Nanobody substitutions against S-adenosylmethionine decarboxylase

How can a binder cover exposed hydrophobic side chains when charged groups and backbone atoms, which need water or a polar partner, lie right beside them? That is the problem posed by this site on S-adenosylmethionine decarboxylase from Bacteroidota, a surface formed mainly by helices and an adjoining loop.

Target sequence: MEHITPQHKSVTAHIYSLRLWIKTIEPEYLKETFDKLLSSTEFHVLNFSEYFFPVQGYTAIWLLAESHLAIHTFPQNGWCYIELSGCNKDKTNLFREQVGLMDFEIKWETPEMTESSPGDS

Starting nanobody: EVQLVESGGGLVQPGGSLRLSCAASGRTDSIGFMAWYRQAPGKGRELVAGITSKGDTVYADSVKGRFTISRDNAKNTLYLQMNSLRPEDTAVYYCAARLRGSGGPDPRNEDDYDYWGQGTLVTVSS

A model of the two together, with the target as the first chain:
Amino acid sequence: MEHITPQHKSVTAHIYSLRLWIKTIEPEYLKETFDKLLSSTEFHVLNFSEYFFPVQGYTAIWLLAESHLAIHTFPQNGWCYIELSGCNKDKTNLFREQVGLMDFEIKWETPEMTESSPGDS
Amino acid sequence: EVQLVESGGGLVQPGGSLRLSCAASGRTDSIGFMAWYRQAPGKGRELVAGITSKGDTVYADSVKGRFTISRDNAKNTLYLQMNSLRPEDTAVYYCAARLRGSGGPDPRNEDDYDYWGQGTLVTVSS
């Protein structure tokens, strides 16, 4: 059982992760969707990078104040992989809720948000 | 284009029940997410409940456990079963729909809905 440090409130660093697949691959739709999703869940976007592969699909990454969101499409099977990590549990939970309410087929790799901390080992 | 028409509003005593319906017509095969919103006097519209075409739901905290959203895709009709009604549930209730592949991800953002009904008044008198 962890204890609060004497100098300030004990804050254990935690990373909350979501990994899922969605059955949609159009890059403009994906960028618009995730721009809006990050905004609505109050993730602070610092930078954005994307690349179009001629055959292998579309990849994009949003650098967030808390960590990152990355997506990768696979046109050959029609799926887009999504990986979100962040330090804020509530924002991550809201992201999970909102993406789950979008009008596309979803396959969850992490049915629940996962939590990771160096203190968990 | 899609047209939404609400029905089932009325006057009810606290603790009572009402069932709202929203009939969708037109290009209903293009409808994805559907929702009920409400607007109390002097307040903005707020999400009450939403449902995907797959049946996944979201509820405002103030109505969880009391209200149930459902949809009948064969009849193109959205329902809201309202139980244990309270005076603070008094509002005009609106049906809203988002087209497949359009709008943003936030069920609570009014701008993400493509079609709105005219509203049906629910009054819960104390």

All structures and outcomes here are computed predictions, and none has been checked by experiment. Numbering is sequential along each chain and follows no antibody scheme. Each round makes substitutions in the parent, the best nanobody so far, and target residues are always identified as such.

Round 1. What does Thr52Val + Gly104Tyr + Pro105Val do? Thr52 in CDR2 rests on target Leu101. In CDR3, Pro105 lies against target Lys36, Leu37 and Met102, while Gly104 grazes that patch.

Prediction: Predicted binding is weaker, and the starting design remains the parent. No reliable pose emerges, so contacts cannot show which substitution is responsible.

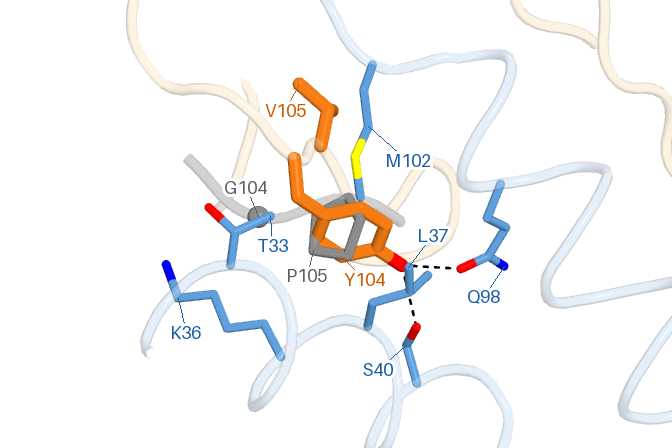
Gly104Tyr + Pro105Val, with old side chains in gray, new ones in orange, and target residues including Lys36, Leu37 and Met102 in blue. Throughout, dashed lines are the polar contacts of just the one model drawn; a bond that most other predictions lack is treated as absent in the text.

Round 2. How does Pro105Asn + Asp106Leu fare? Beside Pro105 and its patch, Asp106 touches target Ser40 and hydrogen-bonds to target Gln98.

Prediction: The pair is predicted to impair binding and is dropped. The pose is uncertain, but leucine cannot make that side-chain hydrogen bond, and asparagine may suit the largely nonpolar patch poorly.

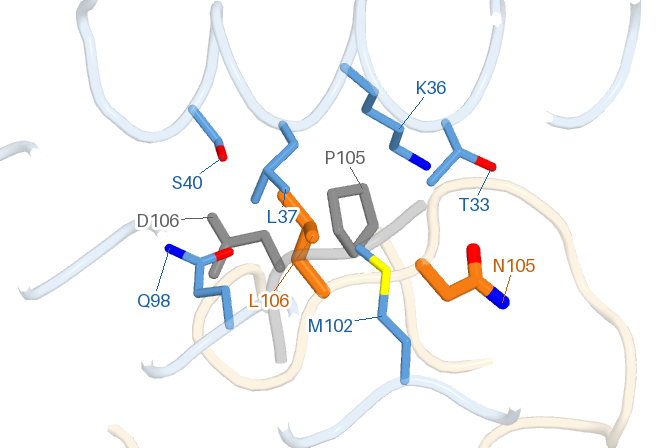
Pro105Asn + Asp106Leu near target Leu37, Ser40 and Gln98.

Round 3. What follows from Thr52Ser + Lys54Leu + Arg108Asp? Thr52 contacts target Leu101, Lys54 in CDR2 skims the target loop around Met102 and Phe104, and Arg108 in CDR3 forms a salt bridge with target Glu97.

Prediction: A large predicted loss leaves the parent unchanged. There is no dependable pose, though turning a glutamate's positive partner into another acid could cause repulsion.

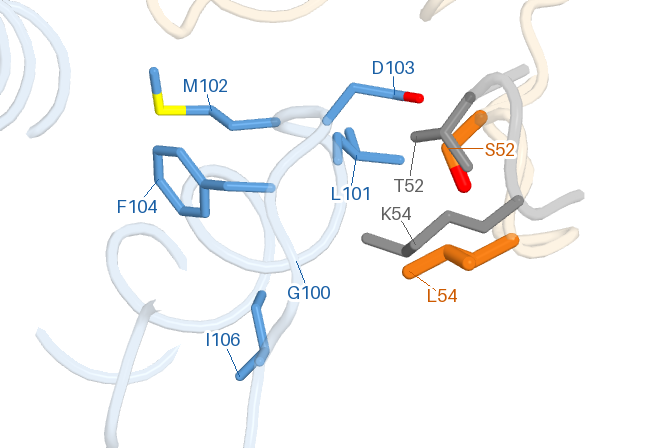
Thr52Ser + Lys54Leu beside target Leu101, Met102 and Phe104.

Round 4. What about Thr57Trp + Arg98Ala + Pro107Tyr? Thr57 in CDR2 brushes target Leu101, and Arg98 in CDR3 hydrogen-bonds to that leucine's backbone. Pro107 sits against target Gln98 and Leu101.

Prediction: These substitutions are predicted to weaken binding and are set aside. The large aromatic rings may be hard to accommodate, but the modelled complex is too uncertain to tell.

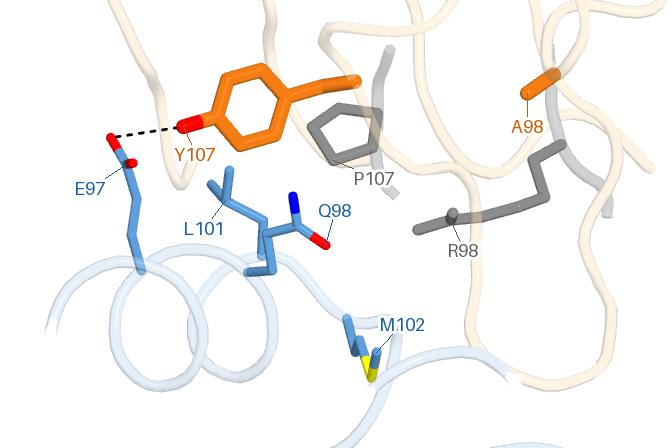
Arg98Ala + Pro107Tyr with target Glu97, Gln98, Leu101 and Met102.

Round 5. What is the effect of Phe33Ala + Arg100Ile? Phe33 in CDR1 presses on target Leu101, and Arg100 in CDR3 makes a salt bridge with target Asp103.

Prediction: Predicted binding is much weaker, with no settled pose, and the parent stays. Removing hydrophobic cover and a charge pair together is a plausible cause.

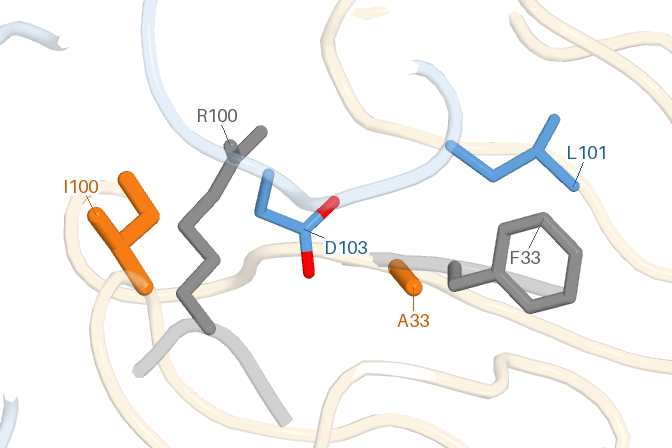
Phe33Ala + Arg100Ile with target Leu101 and Asp103.

Round 6. How does Thr52Asn + Asp56Asn in CDR2 compare? Thr52 rests on target Leu101, while Asp56 makes only glancing contact with target Gly100 and Leu101.

Prediction: The pair is predicted to improve binding, and this variant becomes the parent. Asn52 keeps the leucine contact, Asn56 hydrogen-bonds to the backbone of target Gly100, and Val58 now reaches target Glu97. Neutral amides may suit the exposed backbone where this helix ends. The gain comes although Pro105 loses target Met102, and Asp106 loses its packing against target Ser40 and its bond to target Gln98.

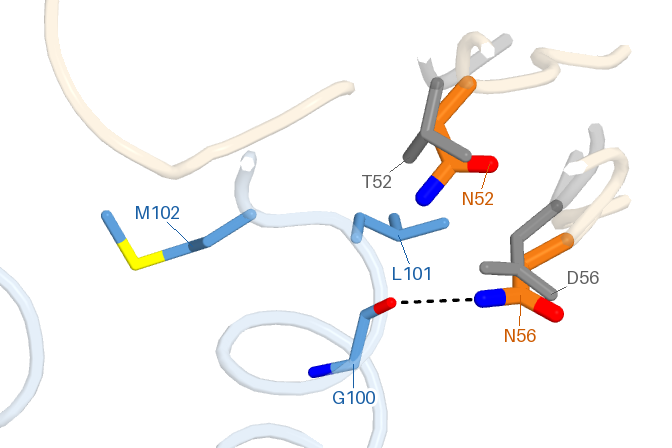
Thr52Asn + Asp56Asn beside target Gly100, Leu101 and Met102.

Round 7. What happens with Arg98Ser + Pro105Lys + Arg108Lys? Arg98 now has no consistent partner, Pro105 contacts target Lys36, Leu37, Ser40 and Gln98, and Arg108 pairs with target Glu97.

Prediction: The set is predicted to diminish binding sharply and is discarded. Without a trustworthy pose, repulsion between Lys105 and target Lys36 is only a possible explanation.

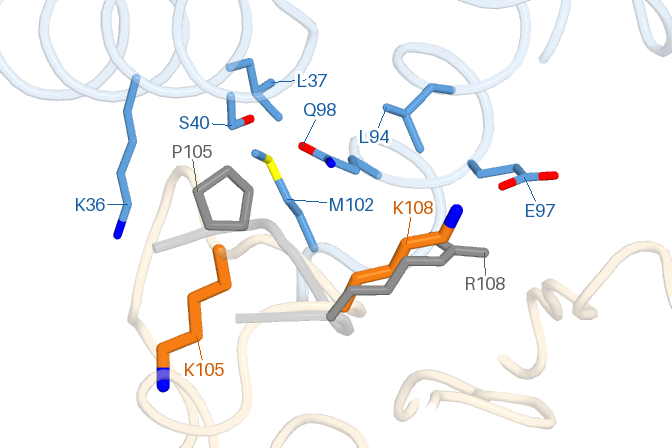
Pro105Lys + Arg108Lys near target Lys36, Leu37 and Glu97.

Round 8. What does Asn56Ser + Arg100His + Asp106Gln bring? Asn56 bonds to the backbone of target Gly100, Arg100 pairs with target Asp103, and Asp106 lightly touches target Ser40 and Gln98.

Prediction: Predicted binding is far weaker, so the parent is retained. The shorter residues at 56 and 100 may miss their partners, although no clear pose supports this.

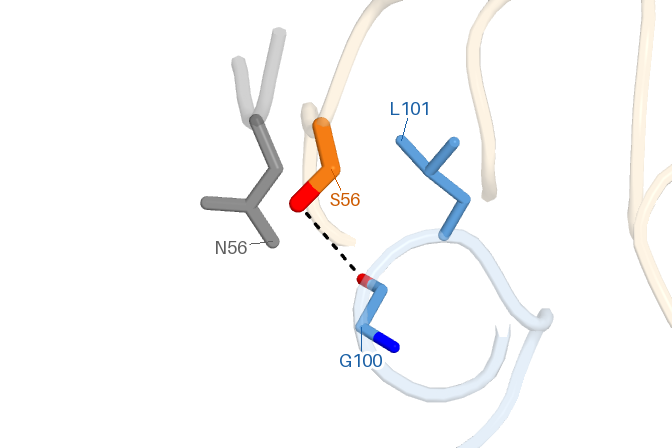
Asn56Ser beside target Gly100 and Leu101.

Round 9. How does Asn56Ser + Asp106Ser + Arg108Asp fare? Asn56 and Asp106 start from those same contacts, and Arg108 from its salt bridge with target Glu97.

Prediction: This is a predicted loss and is not kept. Ser56 lacks the backbone bond, Ser106 stays peripheral, and Asp108 finds no steady partner. Target Asp103 loses its salt bridge with Arg100 but gains bonds to the backbone of binder Phe33 and Ser53. The lost polar pairings probably outweigh the new ones.

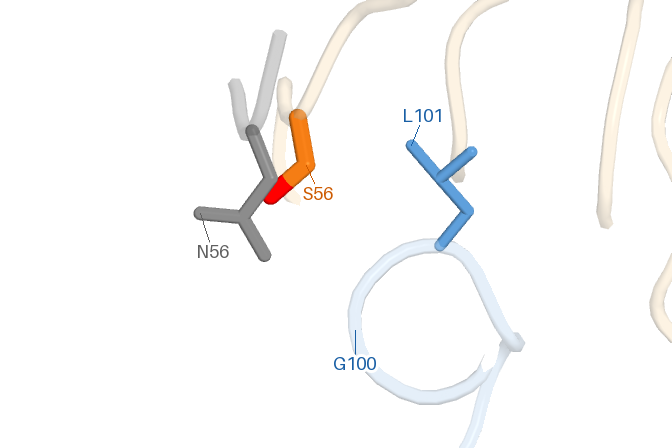
Asn56Ser with target Gly100 and Leu101.

Round 10. What about Asn52Asp + Thr57Tyr + Pro105Glu? Asn52 lies against target Leu101, which Thr57 just grazes, and Pro105 covers the patch around target Lys36 and Leu37.

Prediction: The combination is predicted to impair binding severely and is dropped. Its placement is unresolved, but partly burying two carboxylates against leucines would likely be costly.

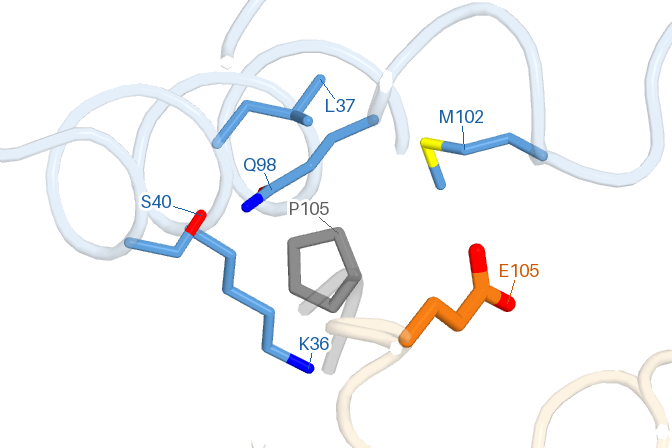
Pro105Glu, overlaid on the parent's pose, near target Lys36, Leu37 and Gln98.

Round 11. What follows from Phe33Trp + Asn52Phe + Lys54Ser? Phe33 and Asn52 both contact target Leu101, while Lys54 skims target Phe104 and Glu105.

Prediction: The predicted loss is large, and the parent stands. No reliable pose results, perhaps because two enlarged side chains crowd the same leucine.

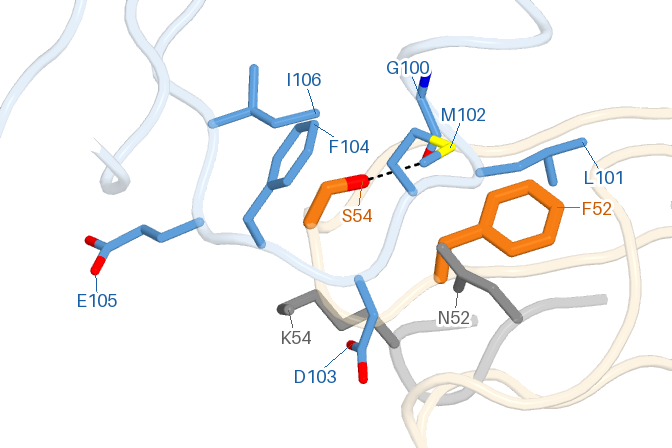
Asn52Phe + Lys54Ser near target Leu101, Phe104 and Glu105.

Round 12. What does Val58Arg + Asp106Leu do? Val58 in CDR2 rests on target Glu97 and Leu101, and Asp106 brushes target Ser40 and Gln98.

Prediction: The pair is predicted to weaken binding greatly and is set aside. Despite the nearby glutamate, arginine may be a poor replacement for compact hydrophobic packing, though the pose is too uncertain to assign a cause.

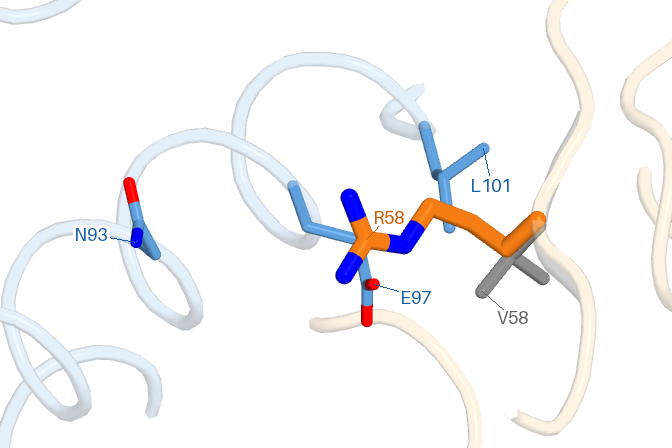
Val58Arg, overlaid on the parent's pose, with target Asn93, Glu97 and Leu101.

Round 13. What happens with Ser53Thr + Pro105Val + Asn109Asp? Ser53 in CDR2 grazes target Asp103, Pro105 contacts target Lys36, Leu37, Ser40 and Gln98, and Asn109 in CDR3 has no regular partner.

Prediction: Predicted binding is stronger, giving a new parent. Thr53 hydrogen-bonds to target Asp103 through both backbone and side chain, and that aspartate also bonds to the backbone of binder Phe33 while losing binder Arg100. Val105 fits against target Lys36, Leu37 and Met102, and the backbone of binder Gly103 bonds to that lysine. Asp109 makes no steady contact. The added bonds and nonpolar fit probably help, though no substitution is isolated. Pro105Val also appears in round 1, so a losing combination need not rule out its members.

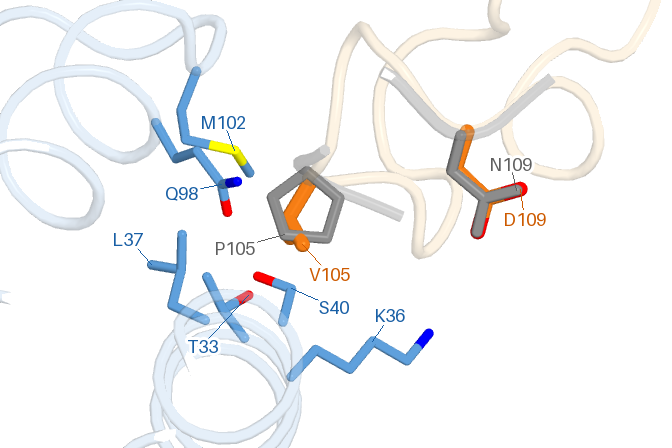
Pro105Val + Asn109Asp with target Lys36, Leu37 and Met102.

Round 14. How does Asn56Asp + Thr57Tyr + Gly103Thr compare? Asn56 now only skims target Gly100 and Leu101, Thr57 brushes the same leucine, and Gly103 in CDR3 has its backbone bond to target Lys36.

Prediction: The set is predicted to boost binding and is carried forward. Thr103 nestles against target Tyr29, Glu32 and Lys36, hydrogen-bonding to the latter two. Binder Lys54 gains a bond to the backbone of target Met102, and the backbone of binder Ser102 gains one to target Tyr29. Asp56 and Tyr57 remain marginal, so threonine, offering the helix both a methyl and a hydroxyl, is a plausible contributor, though it is not tested alone.

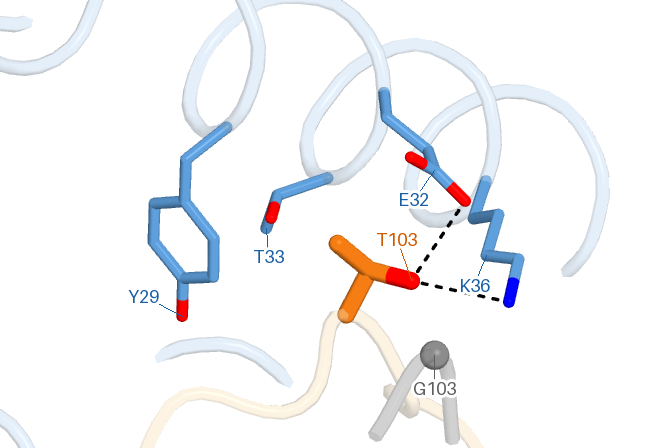
Gly103Thr beside target Tyr29, Glu32, Thr33 and Lys36.

Round 15. What is the effect of Lys54Ile + Val58Ser + Pro107Met? Lys54 hydrogen-bonds to the backbone of target Met102 and Phe104, while Val58 and Pro107 lie against target Leu101.

Prediction: Predicted binding is much weaker, and the parent is kept. Ile54 only grazes target Phe104, Ser58 trades its leucine contact for a bond to target Glu97, and Met107 still touches target Leu101. Thr53 gains packing against target Asp103, but Asn52 loses a bond to the backbone of target Leu101. Fewer backbone bonds and less hydrophobic cover likely account for the loss.

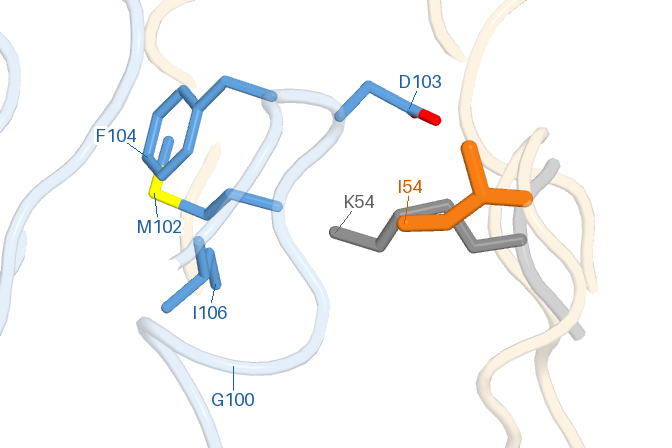
Lys54Ile near target Met102, Asp103 and Phe104.

The best design overall comes from round 14 and is predicted to bind far more strongly than the start. It carries Thr52Asn + Ser53Thr + Thr57Tyr + Gly103Thr + Pro105Val + Asn109Asp, with position 56 back at aspartate.

Final nanobody: EVQLVESGGGLVQPGGSLRLSCAASGRTDSIGFMAWYRQAPGKGRELVAGINTKGDYVYADSVKGRFTISRDNAKNTLYLQMNSLRPEDTAVYYCAARLRGSTGVDPRDEDDYDYWGQGTLVTVSS

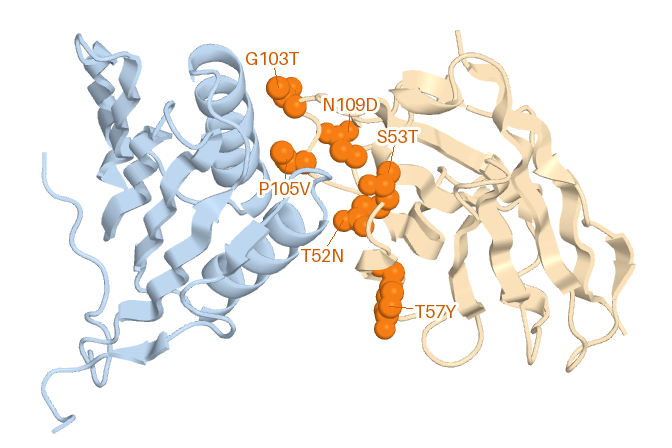
The final complex, with the target in pale blue, the binder in pale orange, and side chains that differ from the start as orange spheres.

What does this target want from a binder? The predictions favor surrounding target Leu101 with nonpolar side chains, here binder Phe33, Val58 and Pro107, alongside a small neutral amide at 52. Along the target stretch from Leu101 to Phe104, they favor hydrogen-bond donors: binder Asn52 and Lys54 for the backbone, and Thr53 for target Asp103. In CDR3, they favor threonine at 103 against the helix, a compact hydrophobic residue at 105, and arginine at 108 opposite target Glu97. Binder positions 56, 57 and 109 end with little direct contact.

The predictions disfavor charge at 105, acid at 52 or 108, much bulkier or smaller residues around target Leu101, and removal of the donor at 54. Because every round combines substitutions, each of these preferences is an inference.